A tryptophan, paired with another on the same helix, stands out among the acidic side chains of this site on a YolD-like family protein from Shouchella. The binder is an antibody Fv, numbered sequentially along each chain. Structures and binding outcomes alike are computed, so each variant is judged by its predicted interface and not by measurement.

Target: GELDDDRWWKIGEIIMDALNHTLVVRLTYWQDGYYIDKDCHIYKVDELNKRIRIEYGPSDDSKREWIDTRVIYDVQLV

Starting design: VH: QVQLQQSGAELVRAGSSVKMSCKASGYSFKKNRMNWVKQRPGQGLEWIGYIKTYNLITSYNEKFKGKTTLTVDRSSSTAYMQLRSLTSEDAAVYFCARTDNPKNYQFVFVMDSWGQGTTLTVSS VL: DIQMTQTTSSLSASLGDRVTISCRASQDIDYNLNWYQQKPDGTVKLLIYYASSLESGVPSRFSGSGSGTDYSLTISNLEHEDIATYFCQQSFGVTWTFGGGTKLEIK

Modelled complex:
């Protein structure tokens, strides 16, 4: 519905702000039957393959992973 | 259909301020960014900045901080740009241009609709 | 800021020609490159976004390509209405910047 459309454009705005300004976000996404919350940076947005690359964990042992944009439920600035 | 109608040409004295407008129609004004772009005669285009119409947050090209103020009136779907302390360097055509809002699973931000431009002349 | 360079400032061609306009960024912009057309009357419209995606309502004789720092706009079967100045613009950085423009004329 209209709320779903309004929800995605806000998610997109926050993700792009976080990418452009190197901000930390709390990303909520669906994985293996559960919603996962992860505090992360947005490292890259891959528009062609509909995925984002996140980076999380301690600065000396950070991890990177691709998240399919279709499983993203929410994003908020931390 | 998206339309951006800009206010008419301005002739303004050096040292004063000017405020020009960009009235939007044909889309949901509250979900977009409104950009402003400067073009001096015989020169290319310079991005001034944008204002997010839903929360009024602005982002400015560093070159234009202190010179420009971007605002919106959401009730009239109109964006405004004010230029202060005018000099001959401010004489230009100024465009407004909306950034399309992201659709599901997309993150592409682009100035997809442009106004016709407002010509500013600065007199001494 | 990311600098955008269009080395050809003016280009002269004949009706029906195929022309290519080049644009180079000072750093990798990862396909975040748009092309705009400014007609002689001053009106501006978007042609290509995200390097190669054609904007709705734009004729298919316009196409974009490139990656990394190097991008190009190709116009096939040149028509009189294509007389315009063409600008590239990067949307990768926080500050958006344009190339200097390439003016296309029909001889």
């Amino acid at each position: 519905g209209e709320l779903d459309d309004d929800r995605w454009w806000k998610i997109g705005e926050i993700i792009m702000d976080a990418l452009n300004h190197t901000l930390v976000v709390r990303l909520t996404y669906w994985q293996d039957g559960y919603y996962i919350d992860k505090d992360c940076h947005i490292y890259k947005v891959d528009e062609l393959n509909k995925r984002i690359r996140i980076e999380y964990g301690p600065s000396d042992d950070s991890k990177r992973e691709w998240i399919d944009t279709r499983v993203i439920y929410d994003v908020q600035l931390v | 259909q998206v339309q951006l109608q800009q206010s008419g040409a301005e002739l303004v004295r050096a040292g004063s301020s000017v405020k020009m407008s960009c009235k939007a129609s044909g889309y949901s004004f509250k979900k977009n960014r409104m950009n402003w772009v400067k073009q001096r005669p015989g020169q290319g285009l310079e991005w001034i900045g944008y204002i997010k119409t839903y929360n009024l947050i602005t982002s400015y090209n560093e070159k234009f901080k202190g010179k420009t103020t971007l605002t919106v009136d959401r009730s009239s779907s109109t964006a405004y740009m004010q230029l202060r302390s005018l000099t001959s360097e401010d004489a230009a055509v100024y465009f407004c241009a909306r950034t399309d809002n992201p659709k599901n699973y997309q993150f592409v931000f682009v100035m997809d609709s442009w106004g016709q431009g407002t010509t500013l002349t600065v007199s001494s | 800021d990311i600098q955008m360079t269009q080395t050809t400032s003016s280009l002269s061609a004949s009706l029906g020609d195929r022309v290519t306009i080049s644009c180079r960024a000072s750093q990798d912009i990862d396909y975040n490159l748009n092309w705009y057309q400014q007609k002689p009357d001053g009106t501006v419209k978007l042609l290509i976004y995200y390097a190669s995606s054609l904007e709705s309502g734009v004729p298919s004789r316009f196409s974009g390509s490139g990656s990394g720092t190097d991008y190009s706009l190709t116009i096939s079967n040149l028509e009189h209405e294509d007389i315009a100045t063409y600008f590239c613009q990067q949307s990768f950085g926080v500050t958006w910047t344009f190339g200097g423009g390439t003016k296309l004329e029909i001889k």

What do heavy-chain N101S and F107H do together? In CDR-H3, Asn101 grazes target Trp9, while Phe107 nestles among target Trp8, Gly12, Ile15, Met16, Val45, Ile52 and Thr69.

Result: The variant scores far below the starting design and has no reliable pose. Polar histidine probably suits this greasy pocket poorly, though serine may share the blame.

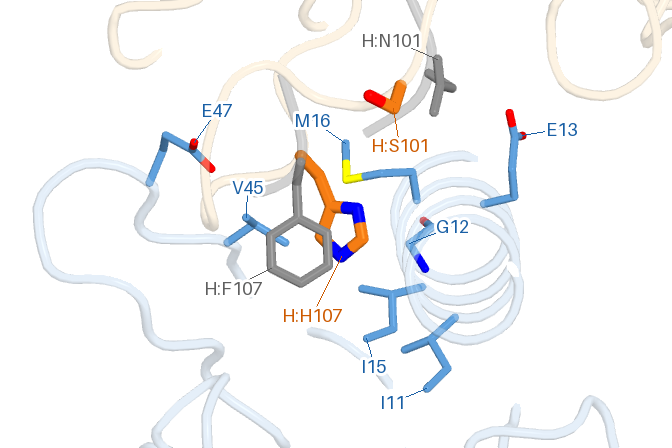
Heavy-chain F107H and N101S laid onto the earlier pose near target Ile15, Met16 and Val45, with old side chains gray, new ones orange and target residues blue. Throughout, dashed lines are the polar contacts of just the one model drawn; the text counts only contacts that most of the models share.

How does heavy-chain R33Q fare? Arg33, in CDR-H1, forms salt bridges with target Glu13 and Asp17.

Result: It ranks worse, and the model cannot place it confidently. Neutral glutamine gives up charge pairing that this version of the binder seems to need.

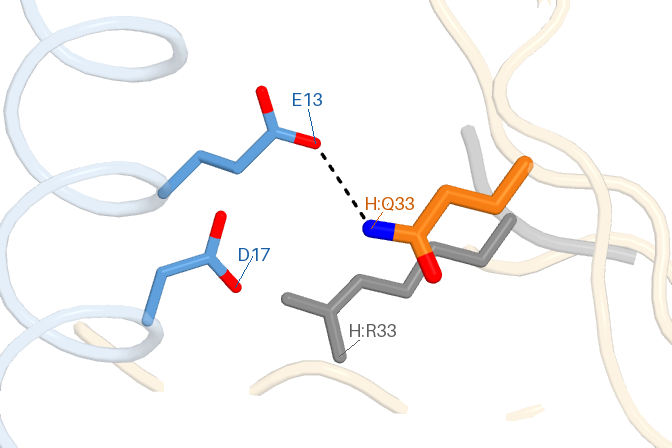
Heavy-chain R33Q beside target Glu13 and Asp17.

What about heavy-chain K30W with K31L? Both CDR-H1 lysines meet target Trp9, Lys30 only faintly, and Lys31 also pairs with target Asp6.

Result: The predicted effect is negative, and the pose is uncertain. Trading positive charges for hydrophobic groups may be costly beside an acidic helix.

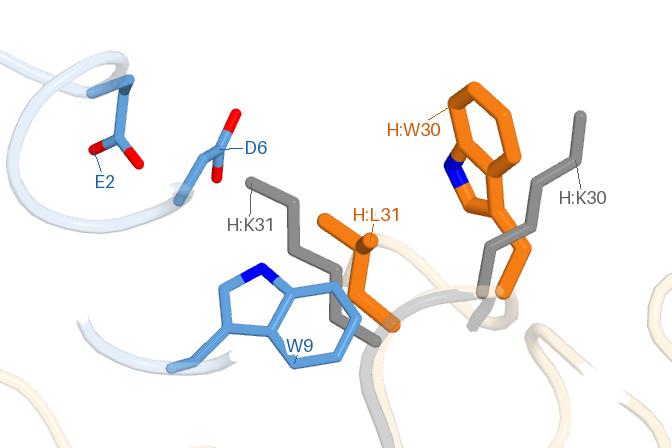
Heavy-chain K30W and K31L near target Glu2, Asp6 and Trp9.

What follows from heavy-chain Q106I? Gln106, in CDR-H3, rests against target Glu47.

Result: The variant scores far above the starting design and becomes the best design so far. Ile106 packs against target Trp8 and Thr69 and makes a backbone hydrogen bond to Glu47, while heavy-chain Asn104 gains one to target Lys50. The branched hydrophobic side chain probably seats the loop better, outweighing lost contacts such as the salt bridge from heavy-chain Arg33 to target Asp17.

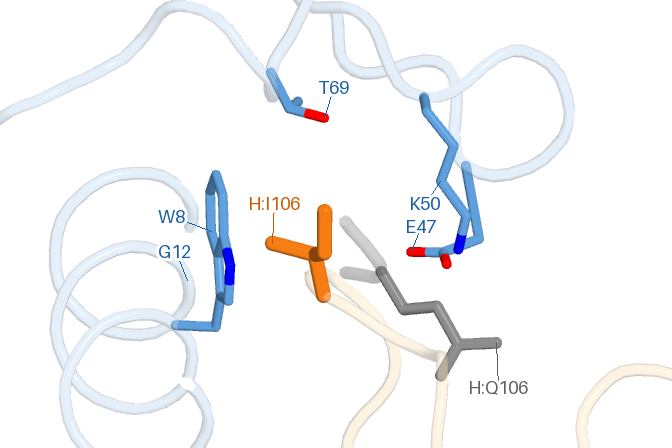
Heavy-chain Q106I among target Trp8, Glu47 and Thr69.

How do heavy-chain N104S and F109K compare? In CDR-H3, Asn104 has that backbone bond to target Lys50, and Phe109 covers target Gly12, Glu13 and Met16.

Result: This pair ranks far worse, with no dependable pose. Lysine may be a poor substitute for a flat ring against the helix, but its effect is not isolated.

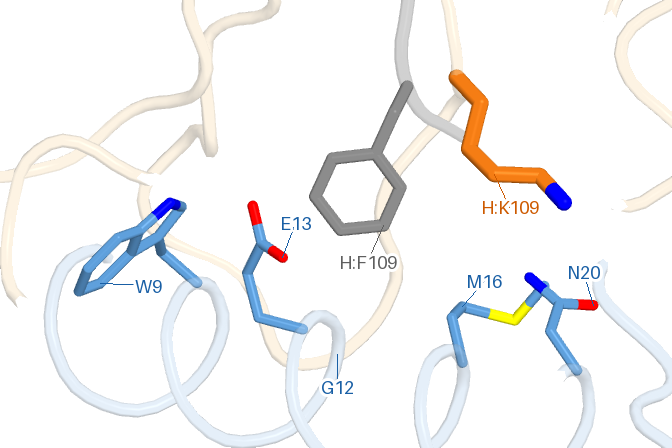
Heavy-chain F109K laid onto the earlier pose near target Gly12, Glu13 and Met16.

And heavy-chain Y50R with F109L? Tyr50, in CDR-H2, brushes target Asp17, and Phe109 lies on the helix as before.

Result: The variant scores below the best design so far. Neither new residue holds a steady target contact. Leucine may lack the ring's breadth, and arginine finds no lasting acidic partner.

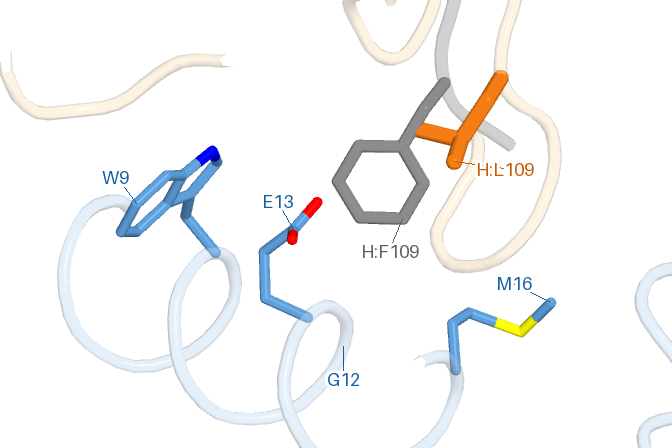
Heavy-chain F109L near target Gly12, Glu13 and Met16.

What happens with heavy-chain Y54E and D100N? Tyr54, in CDR-H2, leans on target Trp9, while Asp100, in CDR-H3, has no stable target contact.

Result: The predicted effect is positive, and both mutations are carried forward. Glu54 forms a salt bridge with target Lys10, and heavy-chain Arg33 regains target Asp17. Asn100 still makes no steady contact, but removes a negative charge near an acidic target. Either mutation could be responsible.

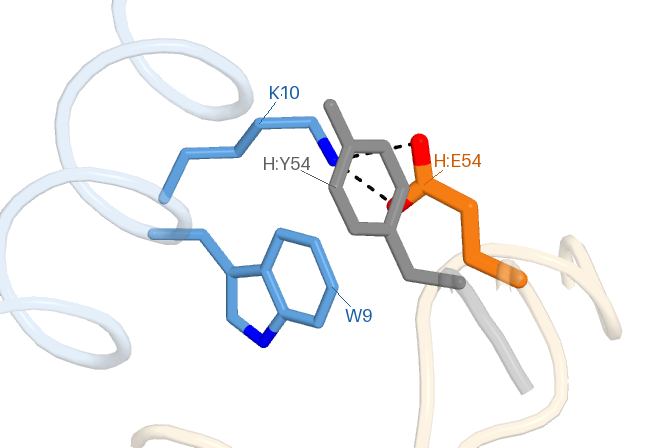
Heavy-chain Y54E beside target Trp9 and Lys10.

What does light-chain Y31V do? Tyr31, in CDR-L1, packs against target Leu48.

Result: It ranks worse. Val31 has no lasting contact, and light-chain Tyr50 loses Leu48 as well. Valine is probably too short to maintain this hydrophobic patch.

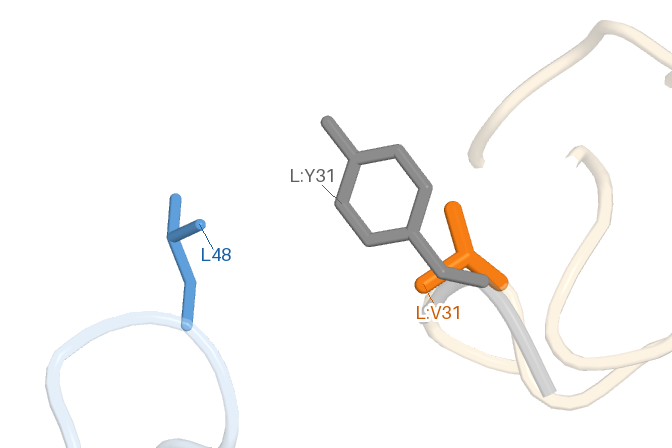
Light-chain Y31V near target Leu48.

How do light-chain F92L and V94F fare? In CDR-L3, Phe92 skims target Asn20 and Val94 sits against it.

Result: Together they score below the best design so far. Leu92 still skims Asn20, while Phe94 reaches both Asn20 and target His21. The contacts do not explain the drop.

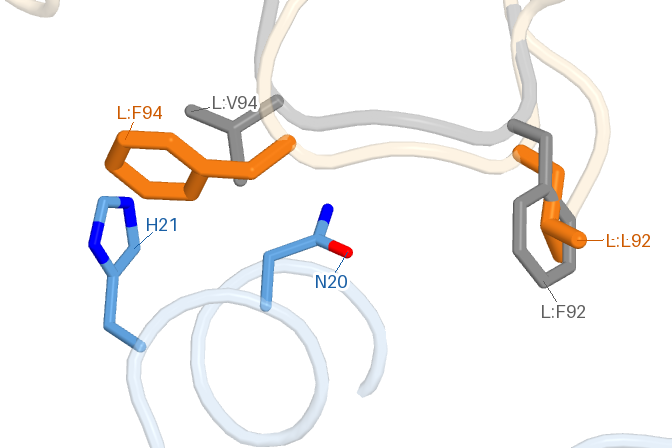
Light-chain F92L and V94F near target Asn20 and His21.

What if heavy-chain F109K accompanies light-chain V94Q? Phe109 covers target Gly12, Glu13 and Met16, and Val94 touches target Asn20.

Result: The predicted effect is strongly negative, and no trustworthy pose emerges. Both variants containing Lys109 fall sharply, suggesting that the ring matters, although each carries another mutation.

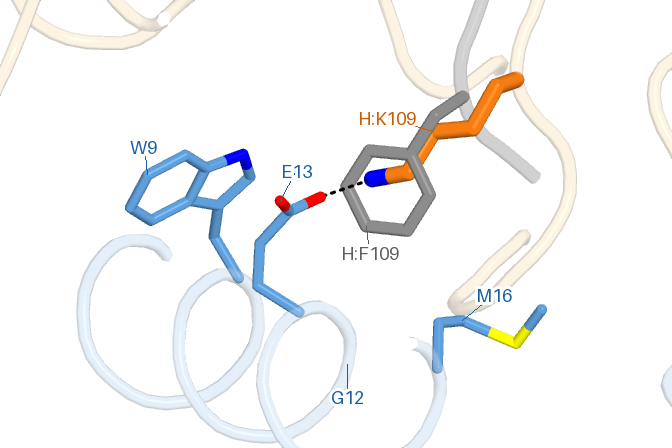
Heavy-chain F109K near target Trp9, Gly12, Glu13 and Met16.

What comes of heavy-chain N104R with F107H? Asn104 bonds through the backbone to target Lys50, and Phe107 fills the pocket lined by target Ile15, Met16, Val45 and Ile52.

Result: The variant ranks far worse and cannot be placed with confidence. Histidine in a hydrophobic pocket is again a likely cause, though arginine near target Lys50 could also hurt.

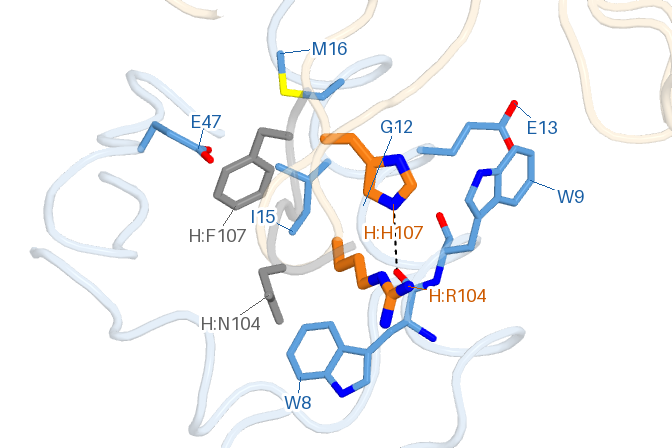
Heavy-chain F107H and N104R with target Trp8, Ile15, Met16 and Glu47.

What does light-chain V94F do alone? Val94 rests on target Asn20.

Result: It scores below the best design so far. Phe94 touches target His21 instead of Asn20. A bulky ring may fit this polar edge less well than compact valine.

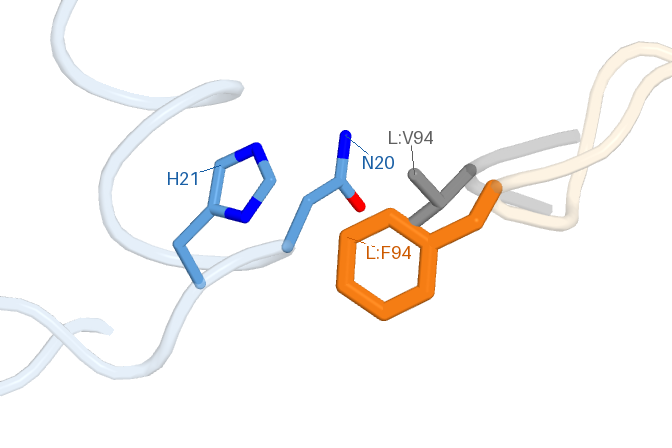
Light-chain V94F beside target Asn20 and His21.

How about heavy-chain K52R with I106Q? Lys52, in CDR-H2, lies against target Glu13 and pairs with Asp17, while Ile106 packs on target Trp8 and Thr69.

Result: The pair ranks far worse. Arg52 bridges to both acids, but heavy-chain Arg33 loses its bridge to Asp17. Gln106 makes a backbone hydrogen bond to Trp8 and touches target Glu47, without isoleucine's hydrophobic packing. Undoing the earlier gain at 106 plausibly explains much of the fall.

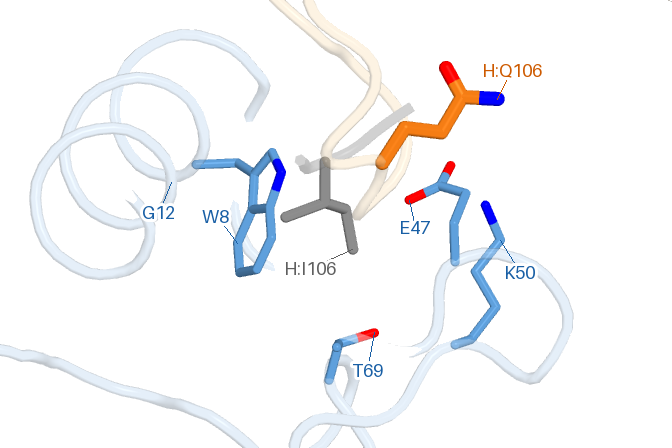
Heavy-chain I106Q among target Trp8, Glu47 and Thr69.

And heavy-chain K52R with Y105H? Lys52 meets target Glu13 and Asp17, and Tyr105, in CDR-H3, lies against target Glu47.

Result: The predicted effect is strongly negative. Arg52 again bridges to both acids and His105 hydrogen-bonds to Glu47, but light-chain Tyr31 and Tyr50 lose target Leu48. The added polar bonds may not repay that lost packing.

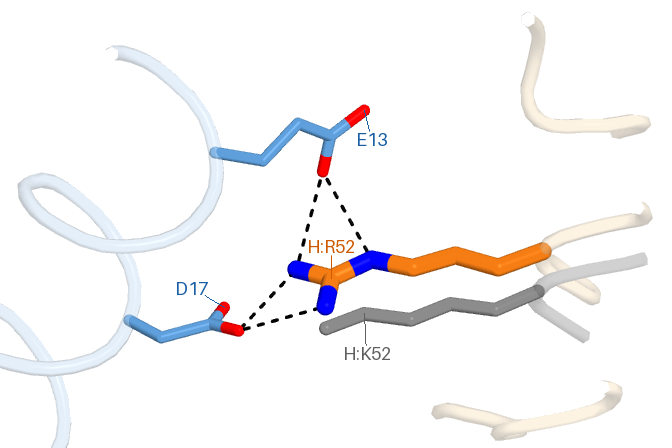
Heavy-chain K52R beside target Glu13 and Asp17.

What do heavy-chain R33Q and N101R do together? Arg33 pairs with target Glu13 and Asp17, and Asn101 rests on target Trp9.

Result: This variant scores above the best design so far and replaces it. Gln33 hydrogen-bonds to Glu13. Arg101 packs against target Trp8 and Trp9, forms a salt bridge with Asp5 and hydrogen-bonds to its backbone. Heavy-chain Lys31 also gains Asp5, while Phe109 loses target Met16. Since R33Q alone ranks worse in the starting design, arginine's fit to both acid and aromatic rings probably drives the gain, though the background has changed too.

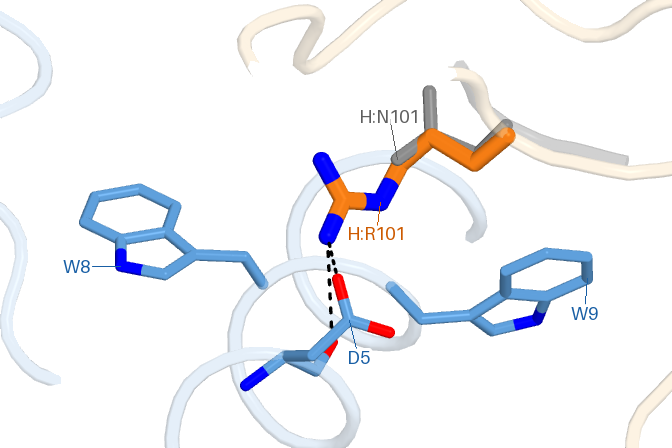
Heavy-chain N101R beside target Asp5, Trp8 and Trp9.

What is the effect of heavy-chain N104L with light-chain Y31F? Asn104 has its backbone bond to target Lys50, and Tyr31 packs against target Leu48.

Result: The ranking is essentially unchanged, and neither mutation is kept. Both contacts persist, probably because the backbone bond needs no particular side chain and the packing needs the ring but not its hydroxyl.

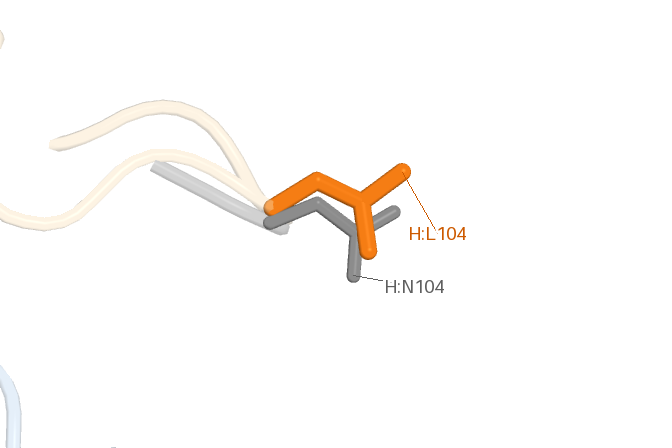
Heavy-chain N104L, with no target residue close enough to be drawn.

The overall best carries heavy-chain R33Q, Y54E, D100N, N101R and Q106I. It scores far above the starting design, with a confidently predicted interface.

Final design: VH: QVQLQQSGAELVRAGSSVKMSCKASGYSFKKNQMNWVKQRPGQGLEWIGYIKTENLITSYNEKFKGKTTLTVDRSSSTAYMQLRSLTSEDAAVYFCARTNRPKNYIFVFVMDSWGQGTTLTVSS VL: DIQMTQTTSSLSASLGDRVTISCRASQDIDYNLNWYQQKPDGTVKLLIYYASSLESGVPSRFSGSGSGTDYSLTISNLEHEDIATYFCQQSFGVTWTFGGGTKLEIK

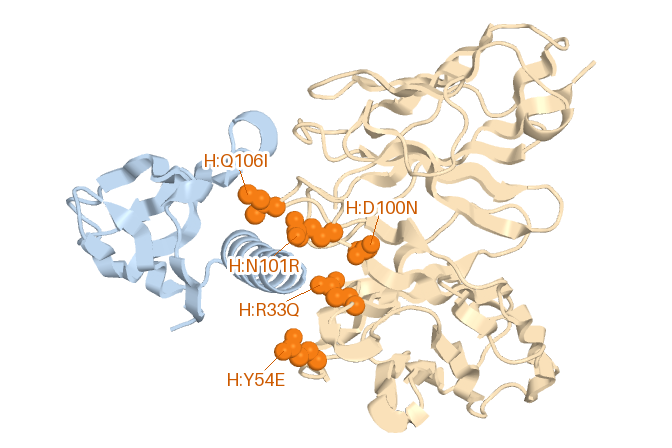
The final complex, with the target pale blue, the binder pale orange and side chains that differ from the start as orange spheres.

For this target, the predictions favor a hydrophobic CDR-H3 core: heavy-chain Ile106 against target Trp8 and Thr69, Phe107 in the pocket of target Ile15, Met16, Val45 and Ile52, and Phe109 along the helix. Backbone hydrogen bonds tie this loop to target Glu47 and Lys50. Ile106 has the clearest support, since it is tested alone.

Around that core, they favor positive side chains facing acids: heavy-chain Lys31 at target Asp5 and Asp6, Arg101 at Asp5 and the tryptophans, and Lys52 at Glu13 and Asp17. On the light chain, they favor an aromatic ring at 31 for target Leu48 and compact valine at 94.

They argue against polar residues at heavy-chain 106, 107 or 109, a short side chain at light-chain 31 and a bulky ring at light-chain 94. Arginine at heavy-chain 52 also warrants caution, although it appears only alongside other mutations.